Scientist: The target is a DUF4177 domain-containing protein from Ruminococcus. The site spans strands, a helix face and nearby loops, and our binder is an antibody Fv, numbered sequentially along each chain.

The target sequence: MKYIYVKARKKLSGSFYIKSREGELRPREVIDKMAEQGYRYVGHVPVYIGVQGALEEYDMIFEECGKQ

The starting design: VH: QVQLVQSGAEVKKPGSSVKVSCKASGYTSKFGTYHWVRQAPGQGLEWMGIILPYFDSTYYNQRFKGRVTITADESTSTAYMELSSLRSEDTAVYYCARSENFLSELQYWGQGTLVTVSS VL: DIVMTQTPLSLSVTPGQPASISCRSSQSLLHSSGNTYLHWYLQKPGQSPQLLIYKASNRFSGVPDRFSGSGSGTDFTLKISRVEAEDVGVYYCMQNLDFPFTFGQGTKLEIK

The two are predicted to dock like this:
Amino acid sequence: MKYIYVKARKKLSGSFYIKSREGELRPREVIDKMAEQGYRYVGHVPVYIGVQGALEEYDMIFEECGKQ
Amino acid sequence: QVQLVQSGAEVKKPGSSVKVSCKASGYTSKFGTYHWVRQAPGQGLEWMGIILPYFDSTYYNQRFKGRVTITADESTSTAYMELSSLRSEDTAVYYCARSENFLSELQYWGQGTLVTVSS
Amino acid sequence: DIVMTQTPLSLSVTPGQPASISCRSSQSLLHSSGNTYLHWYLQKPGQSPQLLIYKASNRFSGVPDRFSGSGSGTDFTLKISRVEAEDVGVYYCMQNLDFPFTFGQGTKLEIK
Repeated sequence: MKYIYVKARKKLSGSFYIKSREGELRPREVIDKMAEQGYRYVGHVPVYIGVQGALEEYDMIFEECGKQ
Repeated sequence: QVQLVQSGAEVKKPGSSVKVSCKASGYTSKFGTYHWVRQAPGQGLEWMGIILPYFDSTYYNQRFKGRVTITADESTSTAYMELSSLRSEDTAVYYCARSENFLSELQYWGQGTLVTVSS
Repeated sequence: DIVMTQTPLSLSVTPGQPASISCRSSQSLLHSSGNTYLHWYLQKPGQSPQLLIYKASNRFSGVPDRFSGSGSGTDFTLKISRVEAEDVGVYYCMQNLDFPFTFGQGTKLEIK
């Protein structure tokens, strides 16, 4: 099973964003775009946790949908 | 229709690096991907890795042990593959290929770039 | 890694006769989507590979209908109903079910 990993990063404001060719996207926007292309959101995996224990970066994980 | 034009042949010494470019023209989908595939003289095809430029997501064949880096510049519709710490067995034709959706099949291929690694 | 094994490794065919090339994968290429992630490519002499058949049985745009693909699971076949001179080259099967993507070793088709 192959997955698509999409990196989410924390802004100074504390919100998460995904850098894309069309600009910065919010995690929910990425989920919707990937669903339109036949990929479902599986979950995420932490990539970087800061000194204070705050999540700073994570990978969003997508897989191809089964037949619907 | 998509056309892929690659940079010209290169002659390199062992231990150096090579960077091959691949420029796409024609209509390209925004979720399309670039792949790099190589072919040593008289040998078959070996997949090296993929980039999804829309999210700057990459995946590499672990056989290259971190020697390969794939990037893309969407402003010029150009993908790049850099192979470092070259060895004589890296002598091959390097192809770029494009899929017009995420992890779909390789539909369009560049003309290939011969990289020769010799002393 | 998924190993792709082709047979035969070379094939000599009289023009107008059929040809058949087999590909076997080390594990099933059927995805839960119902798609089978097996593709066929032709590399003509001195040229880049070109896509012939995708997802086991679908002809790519511009590919003549004398080419057909079949099979499921781990066993796949590319057939050419009537071989023409322009069909010479090396045929590769390829899987993209799982990373790393892998090719078969190739089948060289020649006209005799």

Colleague: Every structure and binding effect here, however plausible, is computed rather than measured. At the start, the heavy chain covers target Ile4, Val6, the loop around Ser20 and the helix around Met34. The light chain meets target Met1, Lys2 and Glu64.

Scientist: Rank light-chain H31Y and S33N in CDR-L1, plus K55H in CDR-L2, against the start. Which binds more strongly?

Colleague: The mutant is predicted stronger and becomes the running best. Light-chain His31 lay against target Met1 and Glu64; tyrosine keeps Met1 and hydrogen-bonds to Glu63. Light-chain Asn33 reaches the target's Glu64 backbone, Cys65 and Gly66, which serine only grazed, while His55 brushes target Lys67. Longer polar side chains in CDR-L1 may help, but no mutation is isolated.

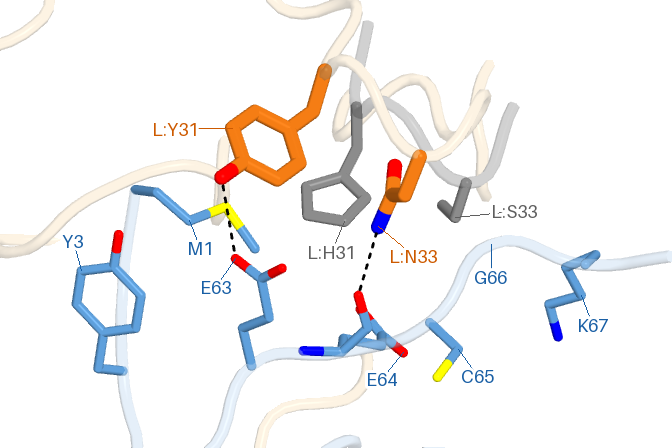
Light-chain S33N and H31Y near target Met1, Glu63 and Glu64, with old side chains gray, new ones orange and target residues blue. In every panel, a dashed line is a polar contact in that particular model; a bond that most other predictions lack is treated as absent in the text.

Scientist: True or false: heavy-chain F55L in CDR-H2 and L103W in CDR-H3, with light-chain Y31T, would favor binding.

Colleague: False; predicted binding is far worse. Heavy-chain Phe55 nestled among target Val6, Ile18, Ser20, Val30 and Met34, heavy-chain Leu103 met Lys2 and Ile4, and light-chain Tyr31 bonded to Glu63. All three change size, which could spoil the fit, but the mutant cannot be placed reliably.

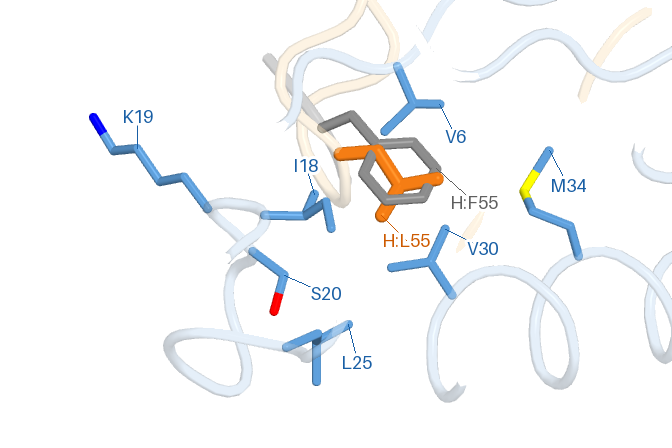
Heavy-chain F55L among target Val6, Ile18, Val30 and Met34.

Scientist: What's the effect of heavy-chain Y59W in CDR-H2 with light-chain D98V in CDR-L3?

Colleague: Negative, as predicted. Heavy-chain Tyr59 hydrogen-bonded to the target's Tyr5 backbone; tryptophan rests against Ile4 and Tyr5 without that bond, and heavy-chain Leu52 loses Ile4. Light-chain position 98 touches target Met1 either way. The larger ring may not repay those losses.

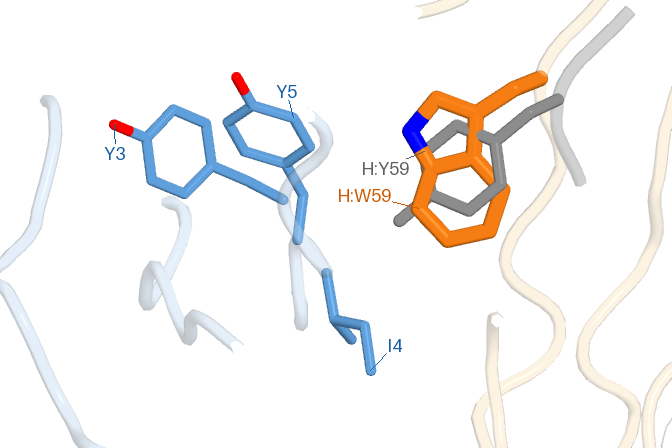
Heavy-chain Y59W beside target Tyr3, Ile4 and Tyr5.

Scientist: Is the heavy-chain F55N mutant predicted to be the better binder?

Colleague: No, predicted far worse, with no dependable arrangement of the complex. Small, polar asparagine presumably cannot replace a phenyl ring against the greasy patch of target Val6, Ile18, Val30 and Met34.

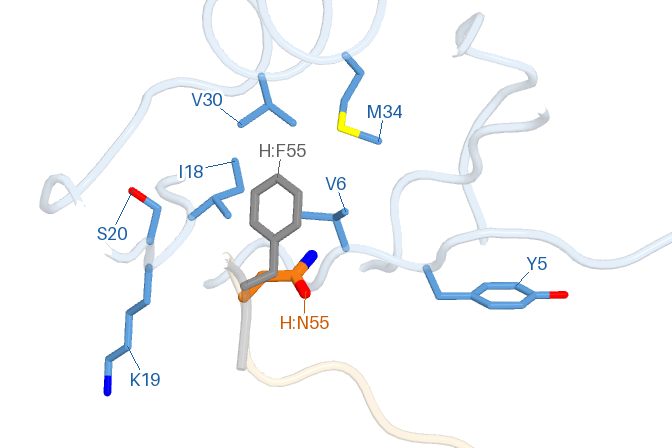
Heavy-chain F55N laid onto the earlier design's pose, near target Val6, Ile18, Val30 and Met34.

Scientist: Does heavy-chain F102I in CDR-H3, with light-chain N33D, tighten or loosen the modelled complex?

Colleague: It greatly loosens the modelled complex, leaving the new contacts uncertain. Heavy-chain Phe102 sat against target Ile4, Met34, Gln37 and Tyr39, a space isoleucine may underfill. Light-chain Asn33 bonded to the target's Glu64 backbone, where aspartate would bring a negative charge and no side-chain donor. Either could be responsible.

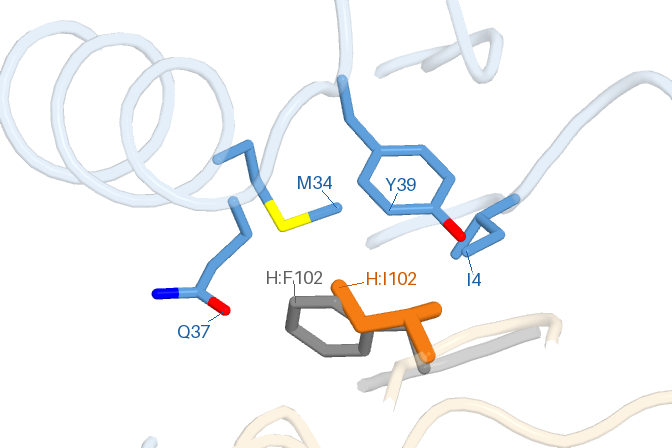
Heavy-chain F102I among target Ile4, Met34, Gln37 and Tyr39.

Scientist: Rank heavy-chain F31Y in CDR-H1 plus S57N in CDR-H2 against the running best.

Colleague: The mutant is predicted stronger, so both mutations carry forward. Heavy-chain Tyr31 lies against target Gln37 as phenylalanine did. Heavy-chain Ser57 only skimmed target Tyr5, whereas the longer asparagine hydrogen-bonds to its backbone. That bond is a plausible contributor, though the two effects aren't separated.

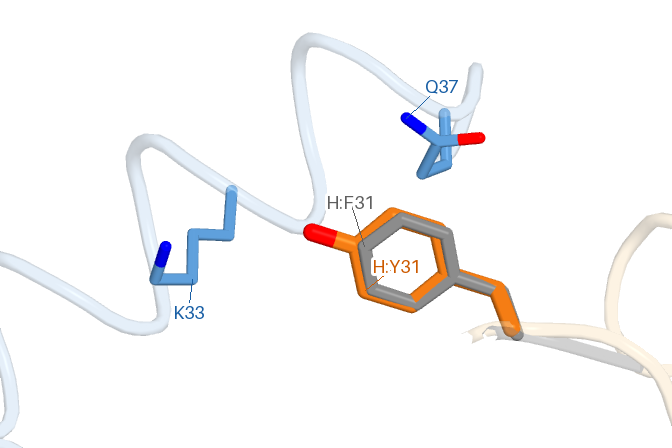
Heavy-chain F31Y beside target Lys33 and Gln37.

Scientist: True or false: heavy-chain Y31T, with light-chain N33L and N96D, would favor binding.

Colleague: False; it is expected to disfavor binding. Heavy-chain Thr31 scarcely reaches target Gln37, where the ring rested. Light-chain Leu33 loses the bond to the target's Glu64 backbone, though it meets Glu63 and makes a backbone bond with Gly66. In CDR-L3, light-chain Asp96 gives up a backbone bond to target Lys2. Any of these losses could matter.

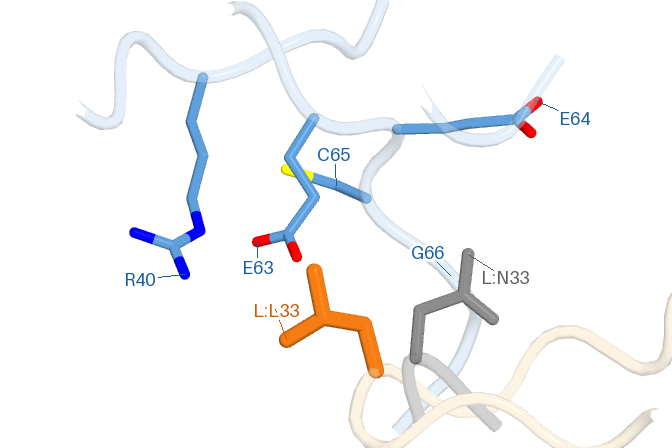
Light-chain N33L near target Glu63, Glu64, Cys65 and Gly66.

Scientist: What's the effect of light-chain Y31G, S32M and D98P?

Colleague: Negative, in the prediction. Glycine loses the tyrosine's contacts with target Lys2 and Glu63, and proline loses the aspartate's bond to the Met1 backbone. Light-chain position 32 trades a faint touch on target Glu63 for contact with Met1, apparently too little to compensate.

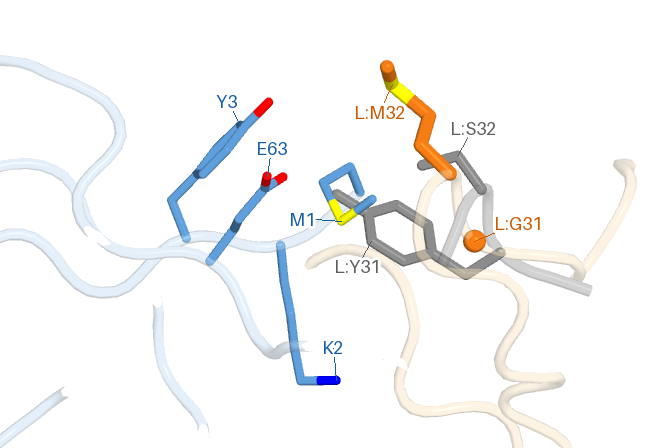
Light-chain Y31G and S32M near target Met1, Lys2 and Glu63.

Scientist: Is heavy-chain N101Y, in CDR-H3, predicted to give the better binder?

Colleague: No, predicted comparable, so the running best stays. Tyrosine drops the asparagine's hydrogen bond to the target's Gln37 backbone. Elsewhere, contacts with target Met1 and Tyr5 appear while others go. The bond seems dispensable, or its loss is offset.

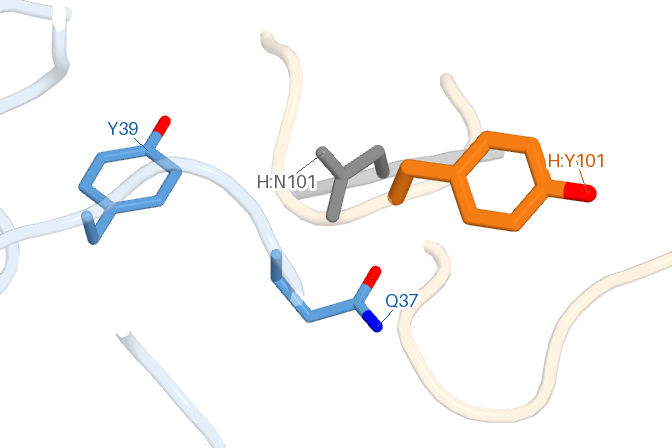
Heavy-chain N101Y beside target Gln37 and Tyr39.

Scientist: Does heavy-chain Y54S in CDR-H2, with light-chain N35M in CDR-L1, tighten or loosen the complex?

Colleague: It loosens the computed complex greatly, and no trustworthy placement emerges. Heavy-chain Tyr54 lay along target Ser20, Arg21, Glu22 and Leu25, hydrogen-bonding to Glu22; serine is probably too short to cover that loop. Methionine also lacks the amide that suited light-chain Asn35 to the target's Lys67 backbone.

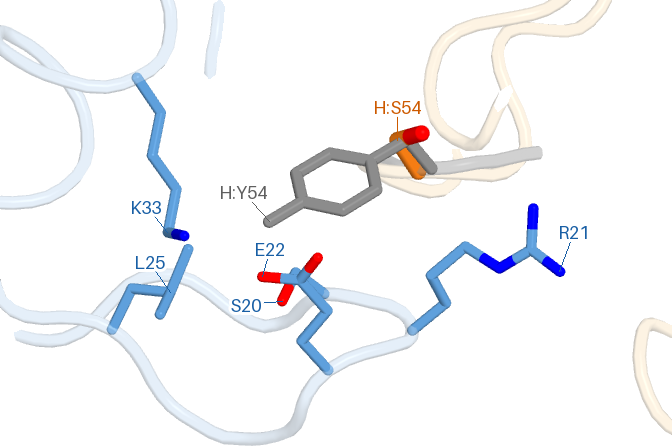
Heavy-chain Y54S near target Ser20, Arg21, Glu22 and Leu25.

Scientist: Up, down or flat: binding after heavy-chain Y31N?

Colleague: Sharply down, by prediction. Asparagine still contacts target Gln37 and even adds a hydrogen bond, so the contacts don't explain the drop. Perhaps a broad ring suits this helix surface or supports the binder's loop.

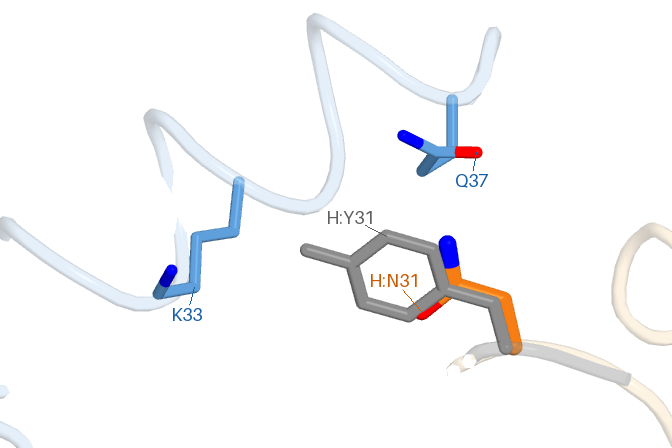
Heavy-chain Y31N beside target Lys33 and Gln37.

Scientist: Rank heavy-chain N57F with light-chain D98M against the running best.

Colleague: The running best is predicted to bind more strongly. Heavy-chain Phe57 leans on target Ile4 and Tyr5 but forfeits the bond to the Tyr5 backbone. Light-chain Met98 likewise loses the bond to the target's Met1 backbone. Nonpolar side chains may be poor partners for these polar backbone groups.

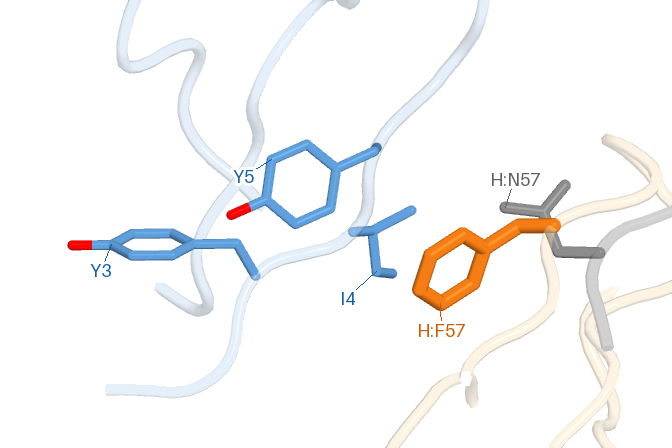
Heavy-chain N57F beside target Tyr3, Ile4 and Tyr5.

Scientist: True or false: light-chain S32N, in CDR-L1, would favor binding.

Colleague: False; predicted binding is about the same, and serine stays. Both residues only graze target Glu63, so swapping one small polar group for another probably changes little.

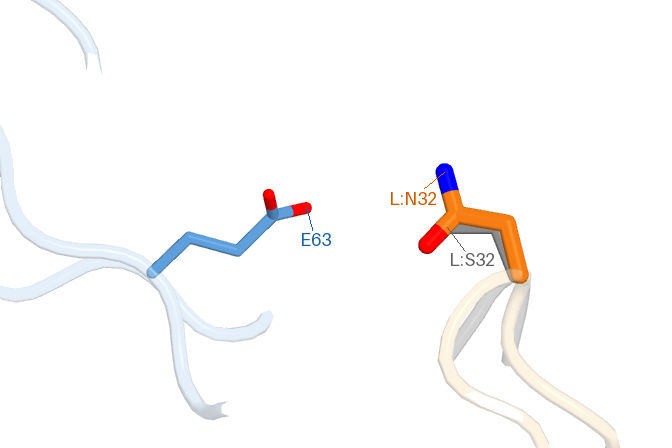
Light-chain S32N beside target Glu63.

Scientist: What's the effect of light-chain F101Y in CDR-L3?

Colleague: Positive, in the prediction, and this becomes the running best. Phenylalanine had no persistent target contact in the preceding best, and tyrosine just brushes target Lys2. Its hydroxyl may suit that polar neighborhood, but so faint a contact doesn't establish why.

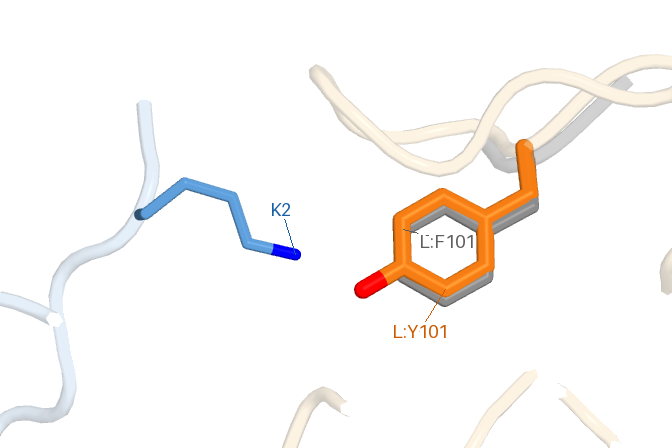
Light-chain F101Y beside target Lys2.

Scientist: Is the light-chain Y31I mutant predicted to be the better binder?

Colleague: No, predicted worse. Tyrosine rested against target Lys2 and Glu63 and hydrogen-bonded to the latter; isoleucine makes no lasting contact. This suggests the ring's reach and hydroxyl matter, consistent with the mutants carrying threonine or glycine here.

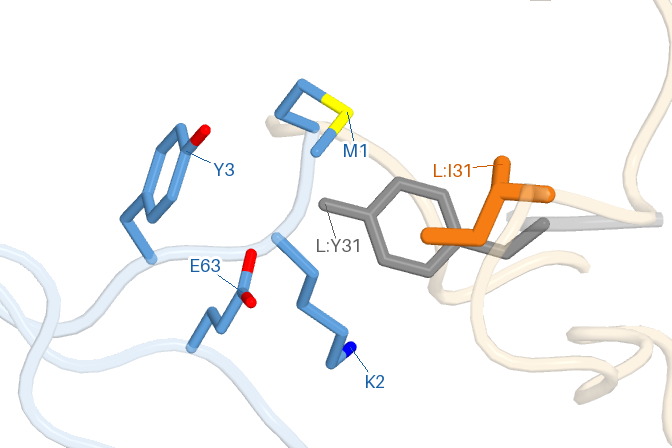
Light-chain Y31I near target Met1, Lys2 and Glu63.

Scientist: Do light-chain N35T and D98K tighten or loosen the complex?

Colleague: Neither; modelled binding is about level, so they aren't kept. Hydrogen bonds to the target's Lys67 and Met1 backbones, respectively, give way to glancing contacts. These bonds near the target's chain ends may contribute little.

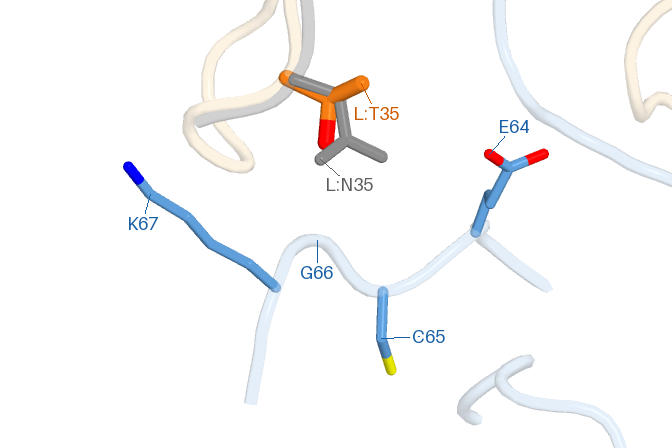
Light-chain N35T near target Gly66 and Lys67.

Scientist: Up, down or flat: binding after heavy-chain L103Q with light-chain N35D?

Colleague: Down, as computed. Heavy-chain Gln103 gains a hydrogen bond to target Glu64 but loses leucine's packing against Lys2 and Ile4 and its backbone bonds to Lys2 and Tyr39. Light-chain Asp35 keeps the bond to the target's Lys67 backbone but puts negative charge near Glu64. Lost packing and repulsion could both contribute.

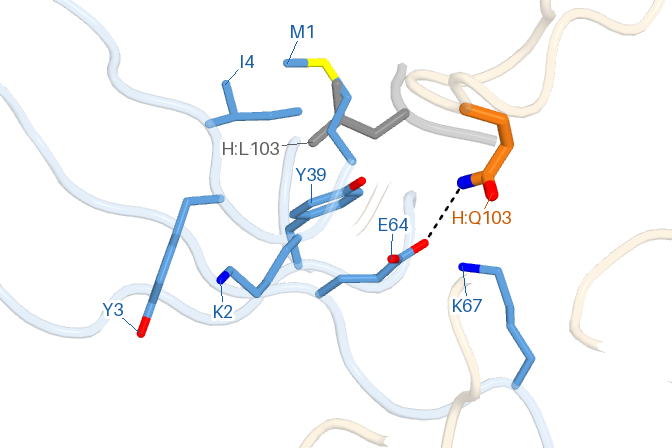
Heavy-chain L103Q among target Lys2, Ile4, Tyr39 and Glu64.

Scientist: Rank heavy-chain N101R, with light-chain A56V in CDR-L2, against the running best.

Colleague: The running best is predicted far stronger. Arginine keeps the bond to the target's Gln37 backbone, and light-chain position 56 has no regular target contact either way. Nearby, heavy-chain Phe102 loses target Gln37, and a backbone bond to Tyr39 shifts from heavy-chain Leu103 to Phe102. CDR-H3 may be disturbed, but these changes hardly explain so large a drop.

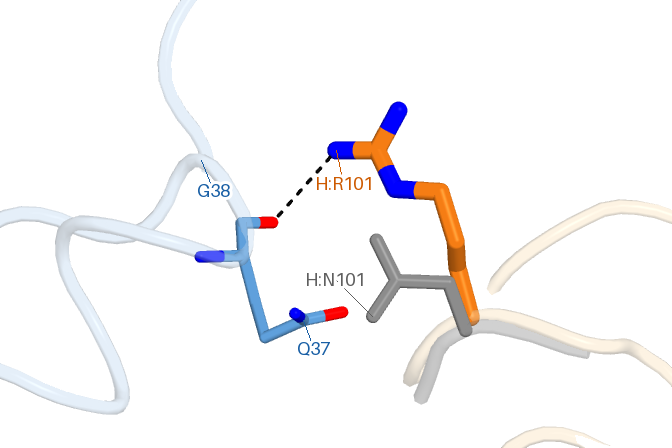
Heavy-chain N101R beside target Gln37 and Gly38.

Scientist: Which design ranks best overall?

Colleague: The one carrying heavy-chain F31Y and S57N with light-chain H31Y, S33N, K55H and F101Y. It is predicted to bind far better than the start, with a confidently modelled interface.

Its sequence: VH: QVQLVQSGAEVKKPGSSVKVSCKASGYTSKYGTYHWVRQAPGQGLEWMGIILPYFDNTYYNQRFKGRVTITADESTSTAYMELSSLRSEDTAVYYCARSENFLSELQYWGQGTLVTVSS VL: DIVMTQTPLSLSVTPGQPASISCRSSQSLLYSNGNTYLHWYLQKPGQSPQLLIYHASNRFSGVPDRFSGSGSGTDFTLKISRVEAEDVGVYYCMQNLDFPYTFGQGTKLEIK

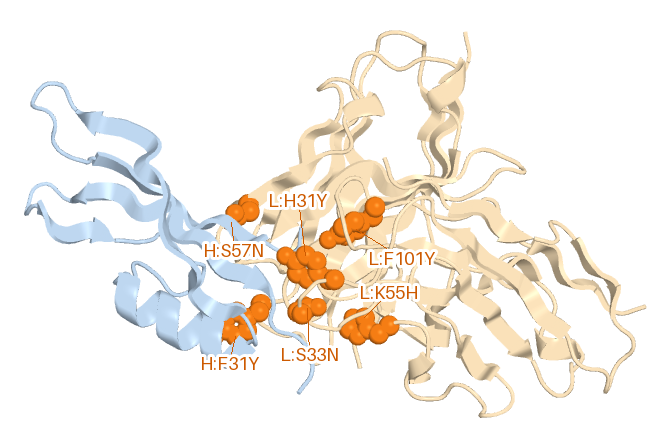
The whole final complex, with the target pale blue, the binder pale orange and side chains that differ from the start as orange spheres.

Scientist: So what does this target want from a binder?

Colleague: The predictions favor a hydrophobic heavy-chain core: Phe55 against target Val6, Ile18, Val30 and Met34, with Phe102 and Leu103 around target Ile4. Beside it, they favor heavy-chain rings, Tyr54 along the target's Glu22 loop and Tyr31 against Gln37. Single mutations support positions 55 and 31; evidence for the others comes from combinations.

Around that core, they favor hydrogen-bonding side chains: light-chain Tyr31 reaching target Glu63 and, less certainly, heavy-chain Asn57 and light-chain Asn33 meeting the target's Tyr5 and Glu64 backbones. Tyrosine is also preferred to phenylalanine at light-chain 101, while light-chain 32, 35 and 98 tolerate some change.

The predictions argue against shrinking the interface rings and, more tentatively, against making those two asparagines nonpolar or placing acidic side chains near target Glu64.